# Fitting a minibinder to a Methanobrevibacter NAD(P)H dehydrogenase

This site posed a problem of mixed chemistry. On the NAD(P)H dehydrogenase from Methanobrevibacter, a helix displayed leucine and isoleucine beside a charged arginine, while neighbouring loops exposed backbone groups. A binder had to cover greasy side chains without leaving buried polar groups unpaired.

Target sequence: MKILVTYYSRTQTTEKIAKKIAKELGADLEEIVYSNESKPNYLLAGLDAIRKKSADIKPITKDPSDYDIVIIGTPVWAATMATPILTYLTENKEKFNRVSFISTAGGSSASTIAKMTEIVEKDPIAILTLNKEEIKSNPNSKINEFVNSIKNIV

Starting binder, 93 residues: GYEFSPEQRLILAIVRGGNGSIPKEDVEREYEAAIRSMAEKTGAKSLEEADARLEAYAREMSDYTAEVFEEAEDLSPEEIERRMAEAFRKARQ

Modelled complex:
């Protein structure tokens, strides 16, 4: 089984979780990055997220169609996904076999998960959501449950 | 205290939506109100023009509000409002 973990992270939060999951699954890993050298600041990134404005991303190097499962990780911005992830999903939705989602937020990820599902037009086989308190105290139980659910699909 | 404009309420909603303390519907409602306010203030002839004016306002405010956004997870709701009001006052000087 070939697994890809792809993610966007403005800080280290989503990145650390994505890297841990990729290591535990023996998955390939790819960070989605803006094509512009200047990242938008938090306010402008949030406005773009509300407007569902796609952002230019650097060309991907790992083809999602080569993987049985693609896991996509995003922070929540203005109650939705980060705009580089919006671009990634929109441009590659026809290439996914199965998908799973990781979302990090200060609180709720529910509307973000719903929108990601809408875009890819596939129900995710597993979902990991972590809020700020879970990340600070101990995210490992939820991470382990997610990893085990992916391993048990085969 | 400080009376937030519809555009400023949107900026406040963006920081609150980003930390998950308000739902998407509330953020979207504030966005719609800010668009209407911008259209009225500027005489915009289309939603596209009003949205472009709102983006220009957000760009102008971005440096003034950046610190509040960076620190928002560690601030109480009252501190966020207070710090945003201070930022907006400085922007008017």

All structures and binding effects were computed rather than measured. Each mutant was built on the baseline, the best design up to that point, and compared with it. Replacements always refer to the binder.

## Helices 1 and 3 and their surroundings

With Q8->E, recognition of the target was predicted to continue essentially unaltered. Neither side chain made steady contact from this helix 1 position, which probably explained the indifference to the new charge. The baseline stayed.

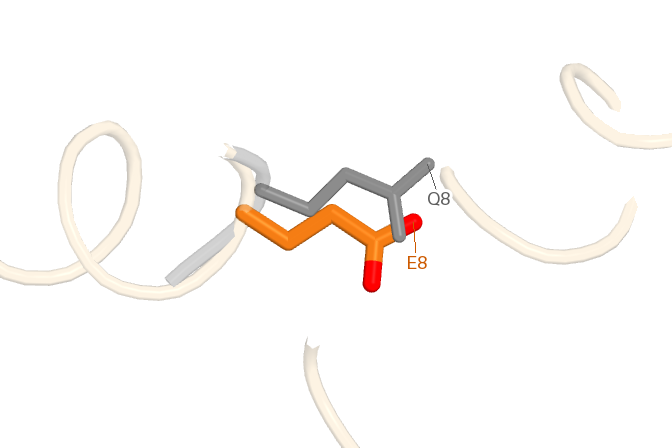
Q8->E is shown with the old side chain gray and the new one orange; target residues, blue in these close-ups, are too distant to be drawn. The close-ups each come from a single predicted structure, whose polar contacts are dashed; only those that persist from model to model count as bonds in the text.

Our model estimated that G17->H/A58->V/E70->Y greatly diminished binding. Originally, G17 had shared a backbone hydrogen bond with target A79, while A58 and E70 had rested against target L43 and Y42, respectively. The mutant could not be placed reliably, so crowding by these larger residues remained a guess.

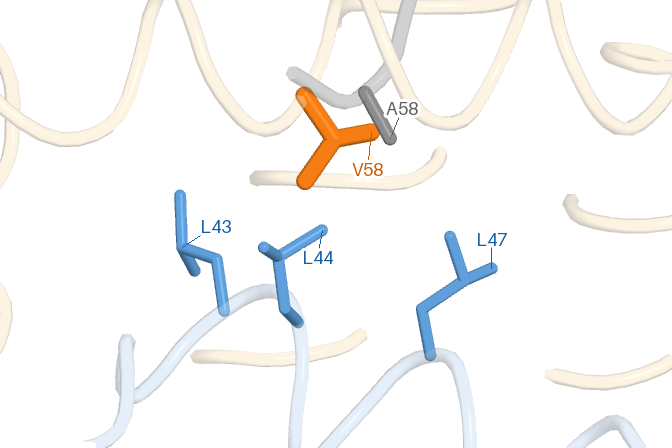
A58->V is shown with target L43, L44 and L47.

Bearing P23->W/D51->W/D74->W, the binder was predicted to bind less strongly. P23 and D74 had only grazed the target, but D51 had formed a salt bridge with target R51, which tryptophan cannot do. The mutant's placement was uncertain, and no single replacement could be blamed.

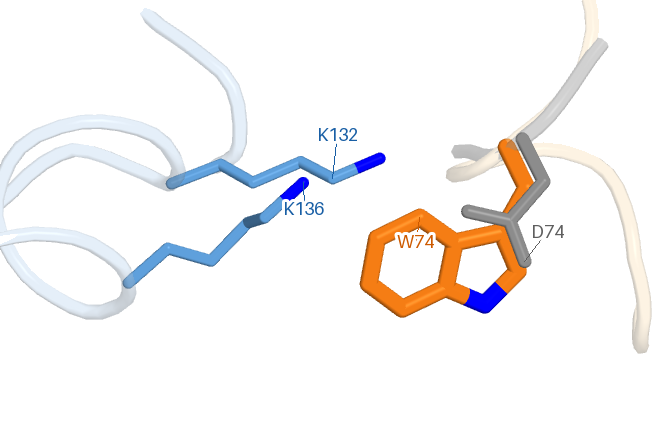
D74->W is shown on the earlier design's pose, with target K132 and K136.

For K24->A/A58->L/E73->D, the computed result was much tighter binding. In helix 3, L58 reached target L47 as well as L43, plausibly filling hydrophobic space that alanine had left open. A24 exchanged lysine's packing on target S111 for a backbone hydrogen bond, and D73 kept its predecessor's backbone bond to target K132 while adding packing there. Binder E28 also gained a salt bridge with target K115. The contributions could not be separated, and all three replacements entered the baseline.

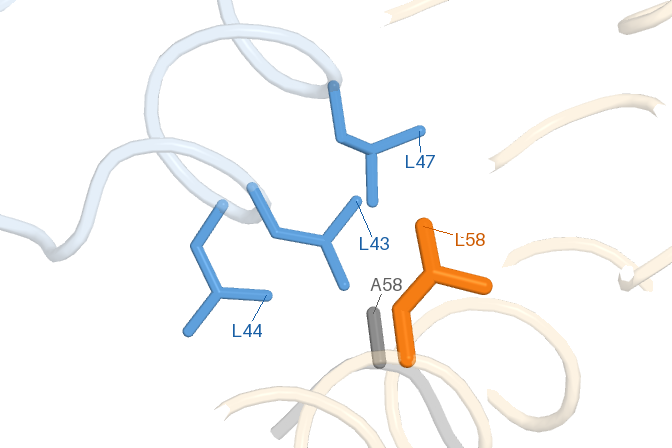
A58->L is shown with target L43, L44 and L47.

## Around the turn after helix 1

The G20->A/P23->L/D74->S mutant was expected to lose affinity. G20 had made a backbone hydrogen bond with target S108, whereas A20 merely brushed target G107. Positions 23 and 74 remained marginal. Binder G18 gained backbone bonds, but G17, N19 and A24 lost bonds of their own, suggesting that the turn had settled less favourably.

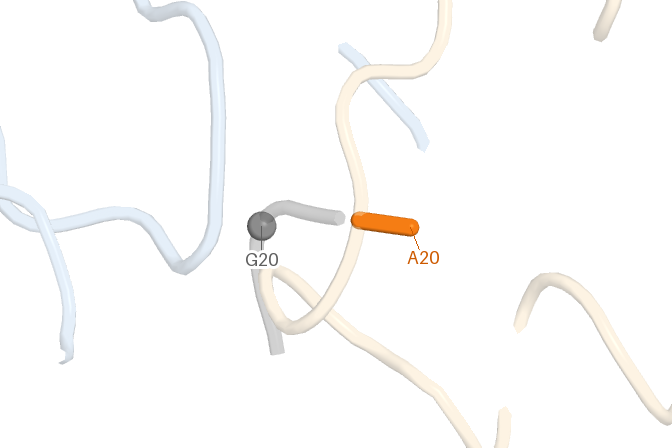
G20->A is shown with the old binder laid onto the new pose and no target residue near enough to draw.

Q8->E/G18->S/F69->M against the baseline gave a predicted advantage to the mutant. G18 had only skimmed the target loops, but serine's small hydroxyl group bonded to the backbone of target A78. M69 retained phenylalanine's packing on target Y42 and L43, and binder D73 gained a salt bridge with target K132, although E70 left target Y42. Since Q8->E had been neutral alone and still made no steady contact, the benefit probably came from position 18, 69 or both. All three were carried forward.

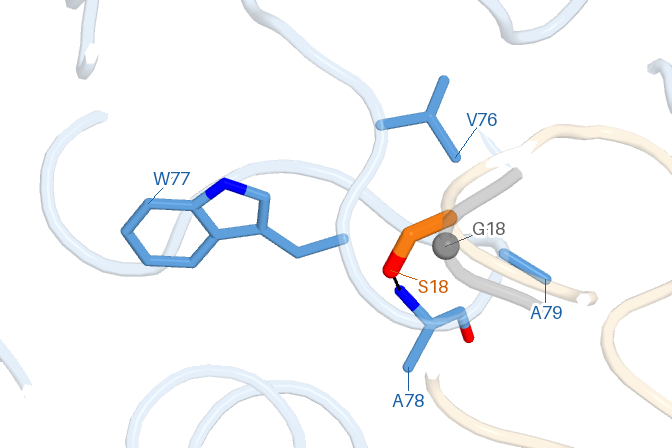
G18->S is shown with target V76, W77, A78 and A79.

With G20->K/I22->L/D74->N, recognition was predicted to deteriorate sharply. Positions 20 and 22 touched the target only lightly before and after, while neutral N74 gave up aspartate's salt bridge with target K136. New hydrogen bonds from binder S18 and S21 did not compensate. Both mutants lacking G20 had fared worse, hinting that the turn needed glycine's flexibility, though both had also replaced D74.

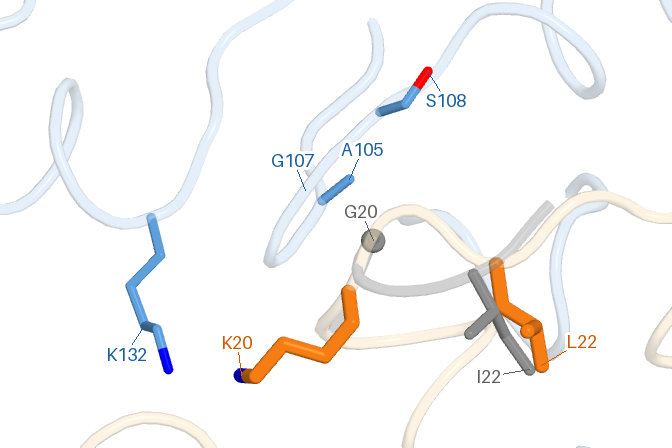
G20->K and I22->L are shown with target A105, G107, S108 and K132.

## The face against the target helix

Our model estimated that I14->P/Y31->F/E70->Q severely diminished binding. I14 had lain against target G46 and I50, and Y31 against target L47 and I50, while E70 had lacked a steady partner. No dependable pose emerged. Proline, which cannot donate a backbone hydrogen bond, may have disrupted helix 1, but it was not tested alone.

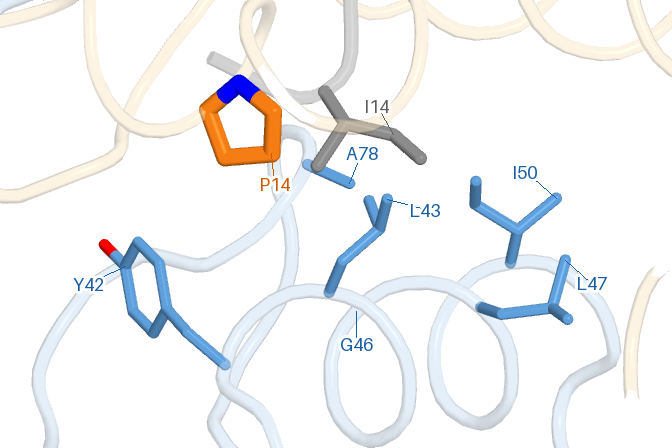
I14->P is shown with target Y42, L43, G46, L47, I50 and A78.

Bearing R59->W, the binder was expected to bind less strongly. Both side chains packed against target L44, so the large ring found no new partner, and the distant salt bridge between binder D73 and target K132 disappeared. Flexible, charged arginine perhaps suited this edge better.

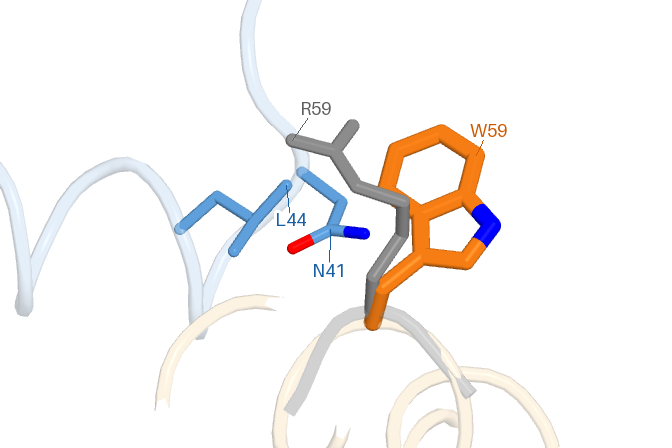
R59->W is shown with target N41 and L44.

The computed effect of V27->L was much weaker binding. Leucine met the same target residues as valine, I50 and A78, yet binder S18 switched its hydrogen bond from target A78 to Y42, and D51 and E55 lost some contact with target R51. One extra carbon in helix 2 apparently unsettled a snug fit.

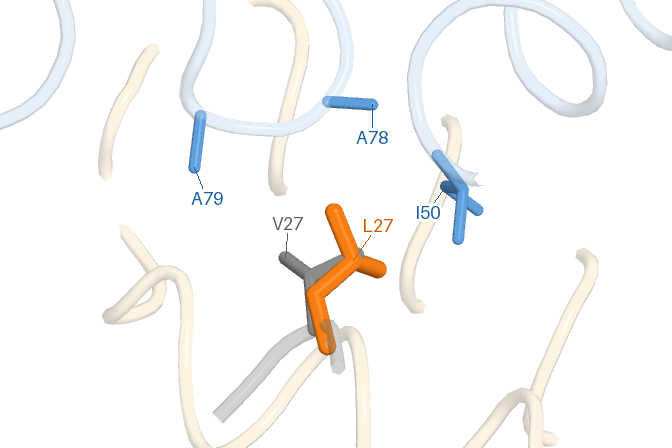
V27->L is shown with target I50, A78 and A79.

The E28->P/D51->E/E55->A mutant was predicted to lose much of its affinity. P28 abandoned the salt bridge with target K115, and A55 lost both the bridge to target R51 and the packing on target L47 and R51. E51 still paired with that arginine, but without aspartate's backbone bond. Lost charge pairing and a proline in helix 2 were both plausible causes.

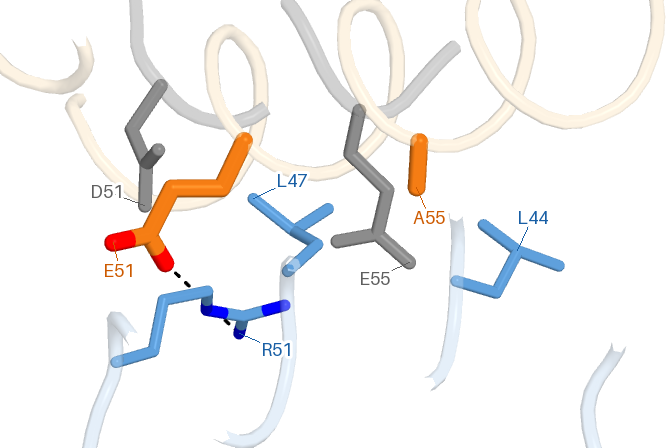
E55->A and D51->E are shown with target L44, L47 and R51.

Comparing I11->K/S62->Q/E70->R with the baseline gave a large predicted advantage to the baseline. K11 still lay against target L43, but brought a charge to that hydrophobic contact. The longer Q62 lost serine's hydrogen bond with target N41, and position 70 remained without a steady partner. Either of the first two changes could have been costly.

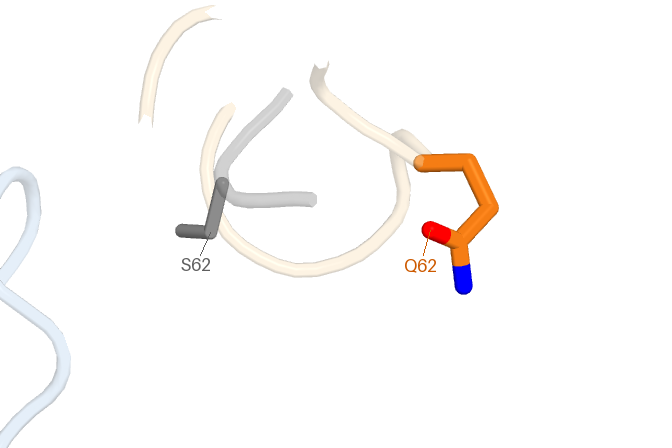
S62->Q is shown with the old binder laid onto the new pose and no target residue near enough to draw.

## The target loops and the interface rim

With S18->V, recognition was predicted to deteriorate greatly. Valine packed on target W77 but had no hydroxyl for the backbone of target A78, and the salt bridge from binder E28 to target K115 also vanished. This single replacement suggested that a branched, nonpolar group was a poor match beside that loop.

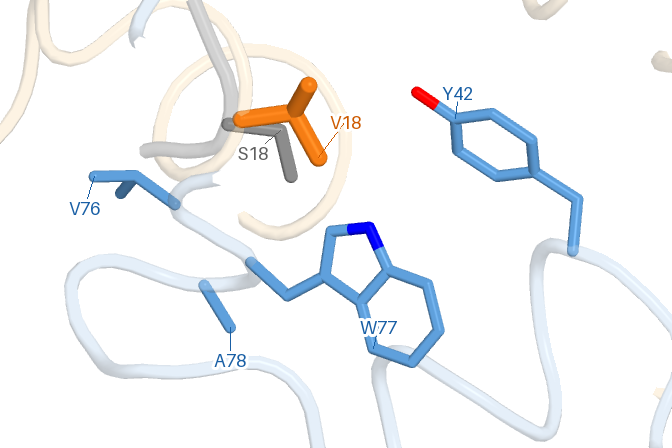
S18->V is shown with target Y42, V76, W77 and A78.

Our model estimated that A72->V boosted binding. Alanine had made no steady contact and valine only grazed target R10, so direct contact explained little. Instead, binder D73 traded its salt bridge with target K132 for packing and a hydrogen bond at target G106, while I14 regained target L47 and M69 left target L43. Valine may have adjusted how helix 3 sat, and it joined the baseline.

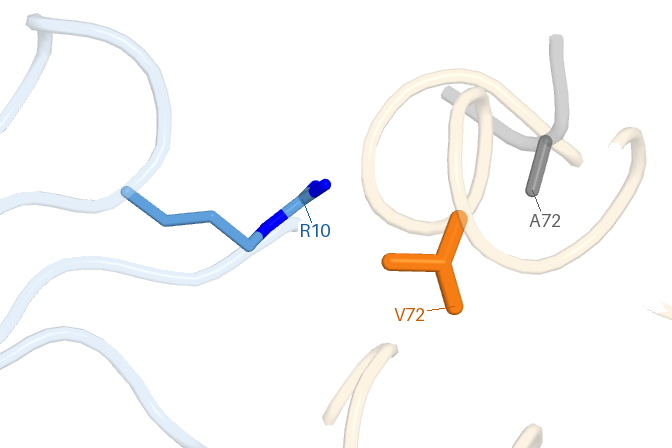
A72->V is shown with target R10.

Bearing S18->D/A24->G/L58->A, the binder was predicted to bind far less strongly. D18 bonded to target Y42 instead of A78, G24 lost the backbone bond to target S111, and A58 barely reached target L43 and L47, which leucine had covered. Binder G17 and N19 lost backbone bonds too. Packing and polar contacts had suffered together.

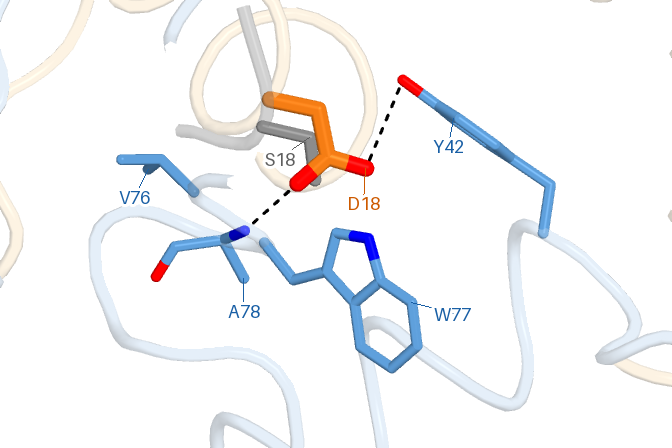
S18->D is shown with target Y42, V76, W77 and A78.

For S18->D/N19->H/D73->W, computed binding was about unchanged. This time D18 kept the bond to target A78, so aspartate alone was unlikely to explain the previous loss. H19 preserved the backbone bonds to target G106 and G107, which required no side-chain atoms. W73 spread onto target T13, T104 and K132 but gave up the hydrogen bond to target G106. The broader contact brought no net gain, and the baseline stayed.

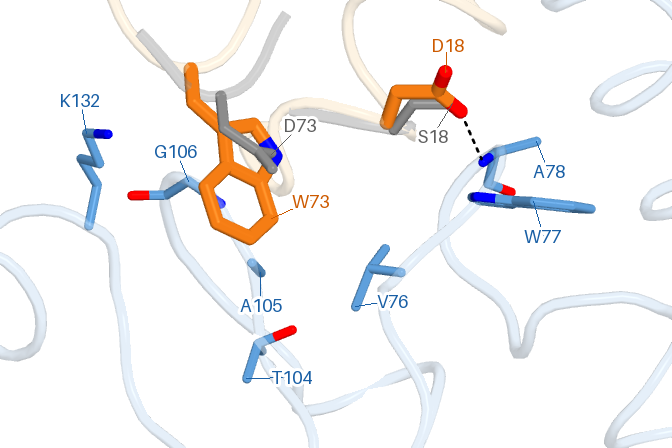
D73->W and S18->D are shown with target V76, W77, A78, T104, A105, G106 and K132.

The E25->K mutant was expected to keep roughly the baseline's affinity. Neither residue made steady contact from helix 2, which probably made the charge reversal harmless. It was not retained.

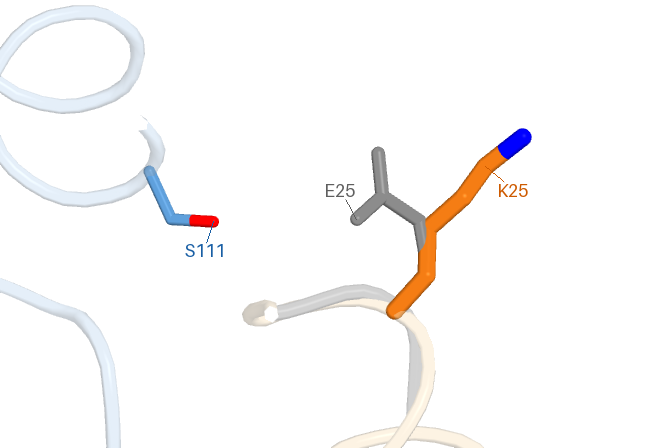
E25->K is shown with target S111.

## The whole interface

The best design carried Q8->E/G18->S/K24->A/A58->L/F69->M/A72->V/E73->D. It was predicted to bind far better than the starting binder, with a confidently modelled interface.

Final sequence: GYEFSPEERLILAIVRGSNGSIPAEDVEREYEAAIRSMAEKTGAKSLEEADARLEAYLREMSDYTAEVMEEVDDLSPEEIERRMAEAFRKARQ

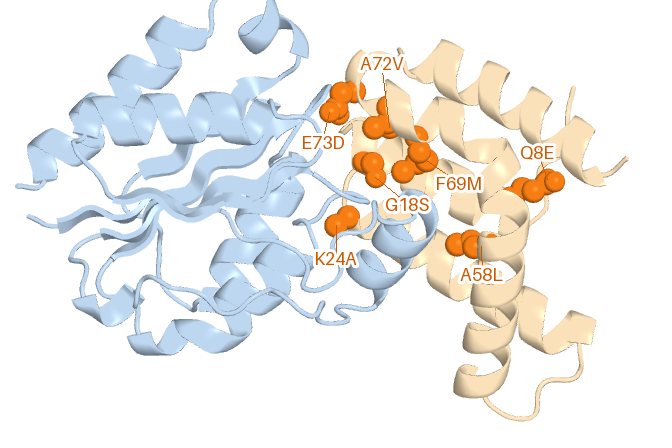
The final complex is shown with the target pale blue, the binder pale orange and side chains differing from the start as orange spheres.

The predictions favoured closely fitted hydrophobic residues, binder I11, I14, V27, Y31 and L58, over the patch formed by target L43, L47 and I50. Polar partners surrounded them: binder D51 and E55 for target R51, E28 for target K115, and S62 for target N41. At the target loops, they favoured backbone pairing through binder positions 17, 19 and 20, with a small hydrogen-bonding side chain at 18. Valine at 72 helped, probably indirectly, while positions 8 and 25 tolerated changes of charge.

The clearest things to avoid were leucine at 27, valine at 18 and tryptophan at 59. Evidence from combined replacements also argued, less firmly, against helical prolines, replacing G20, removing paired acids and placing charge on the hydrophobic patch.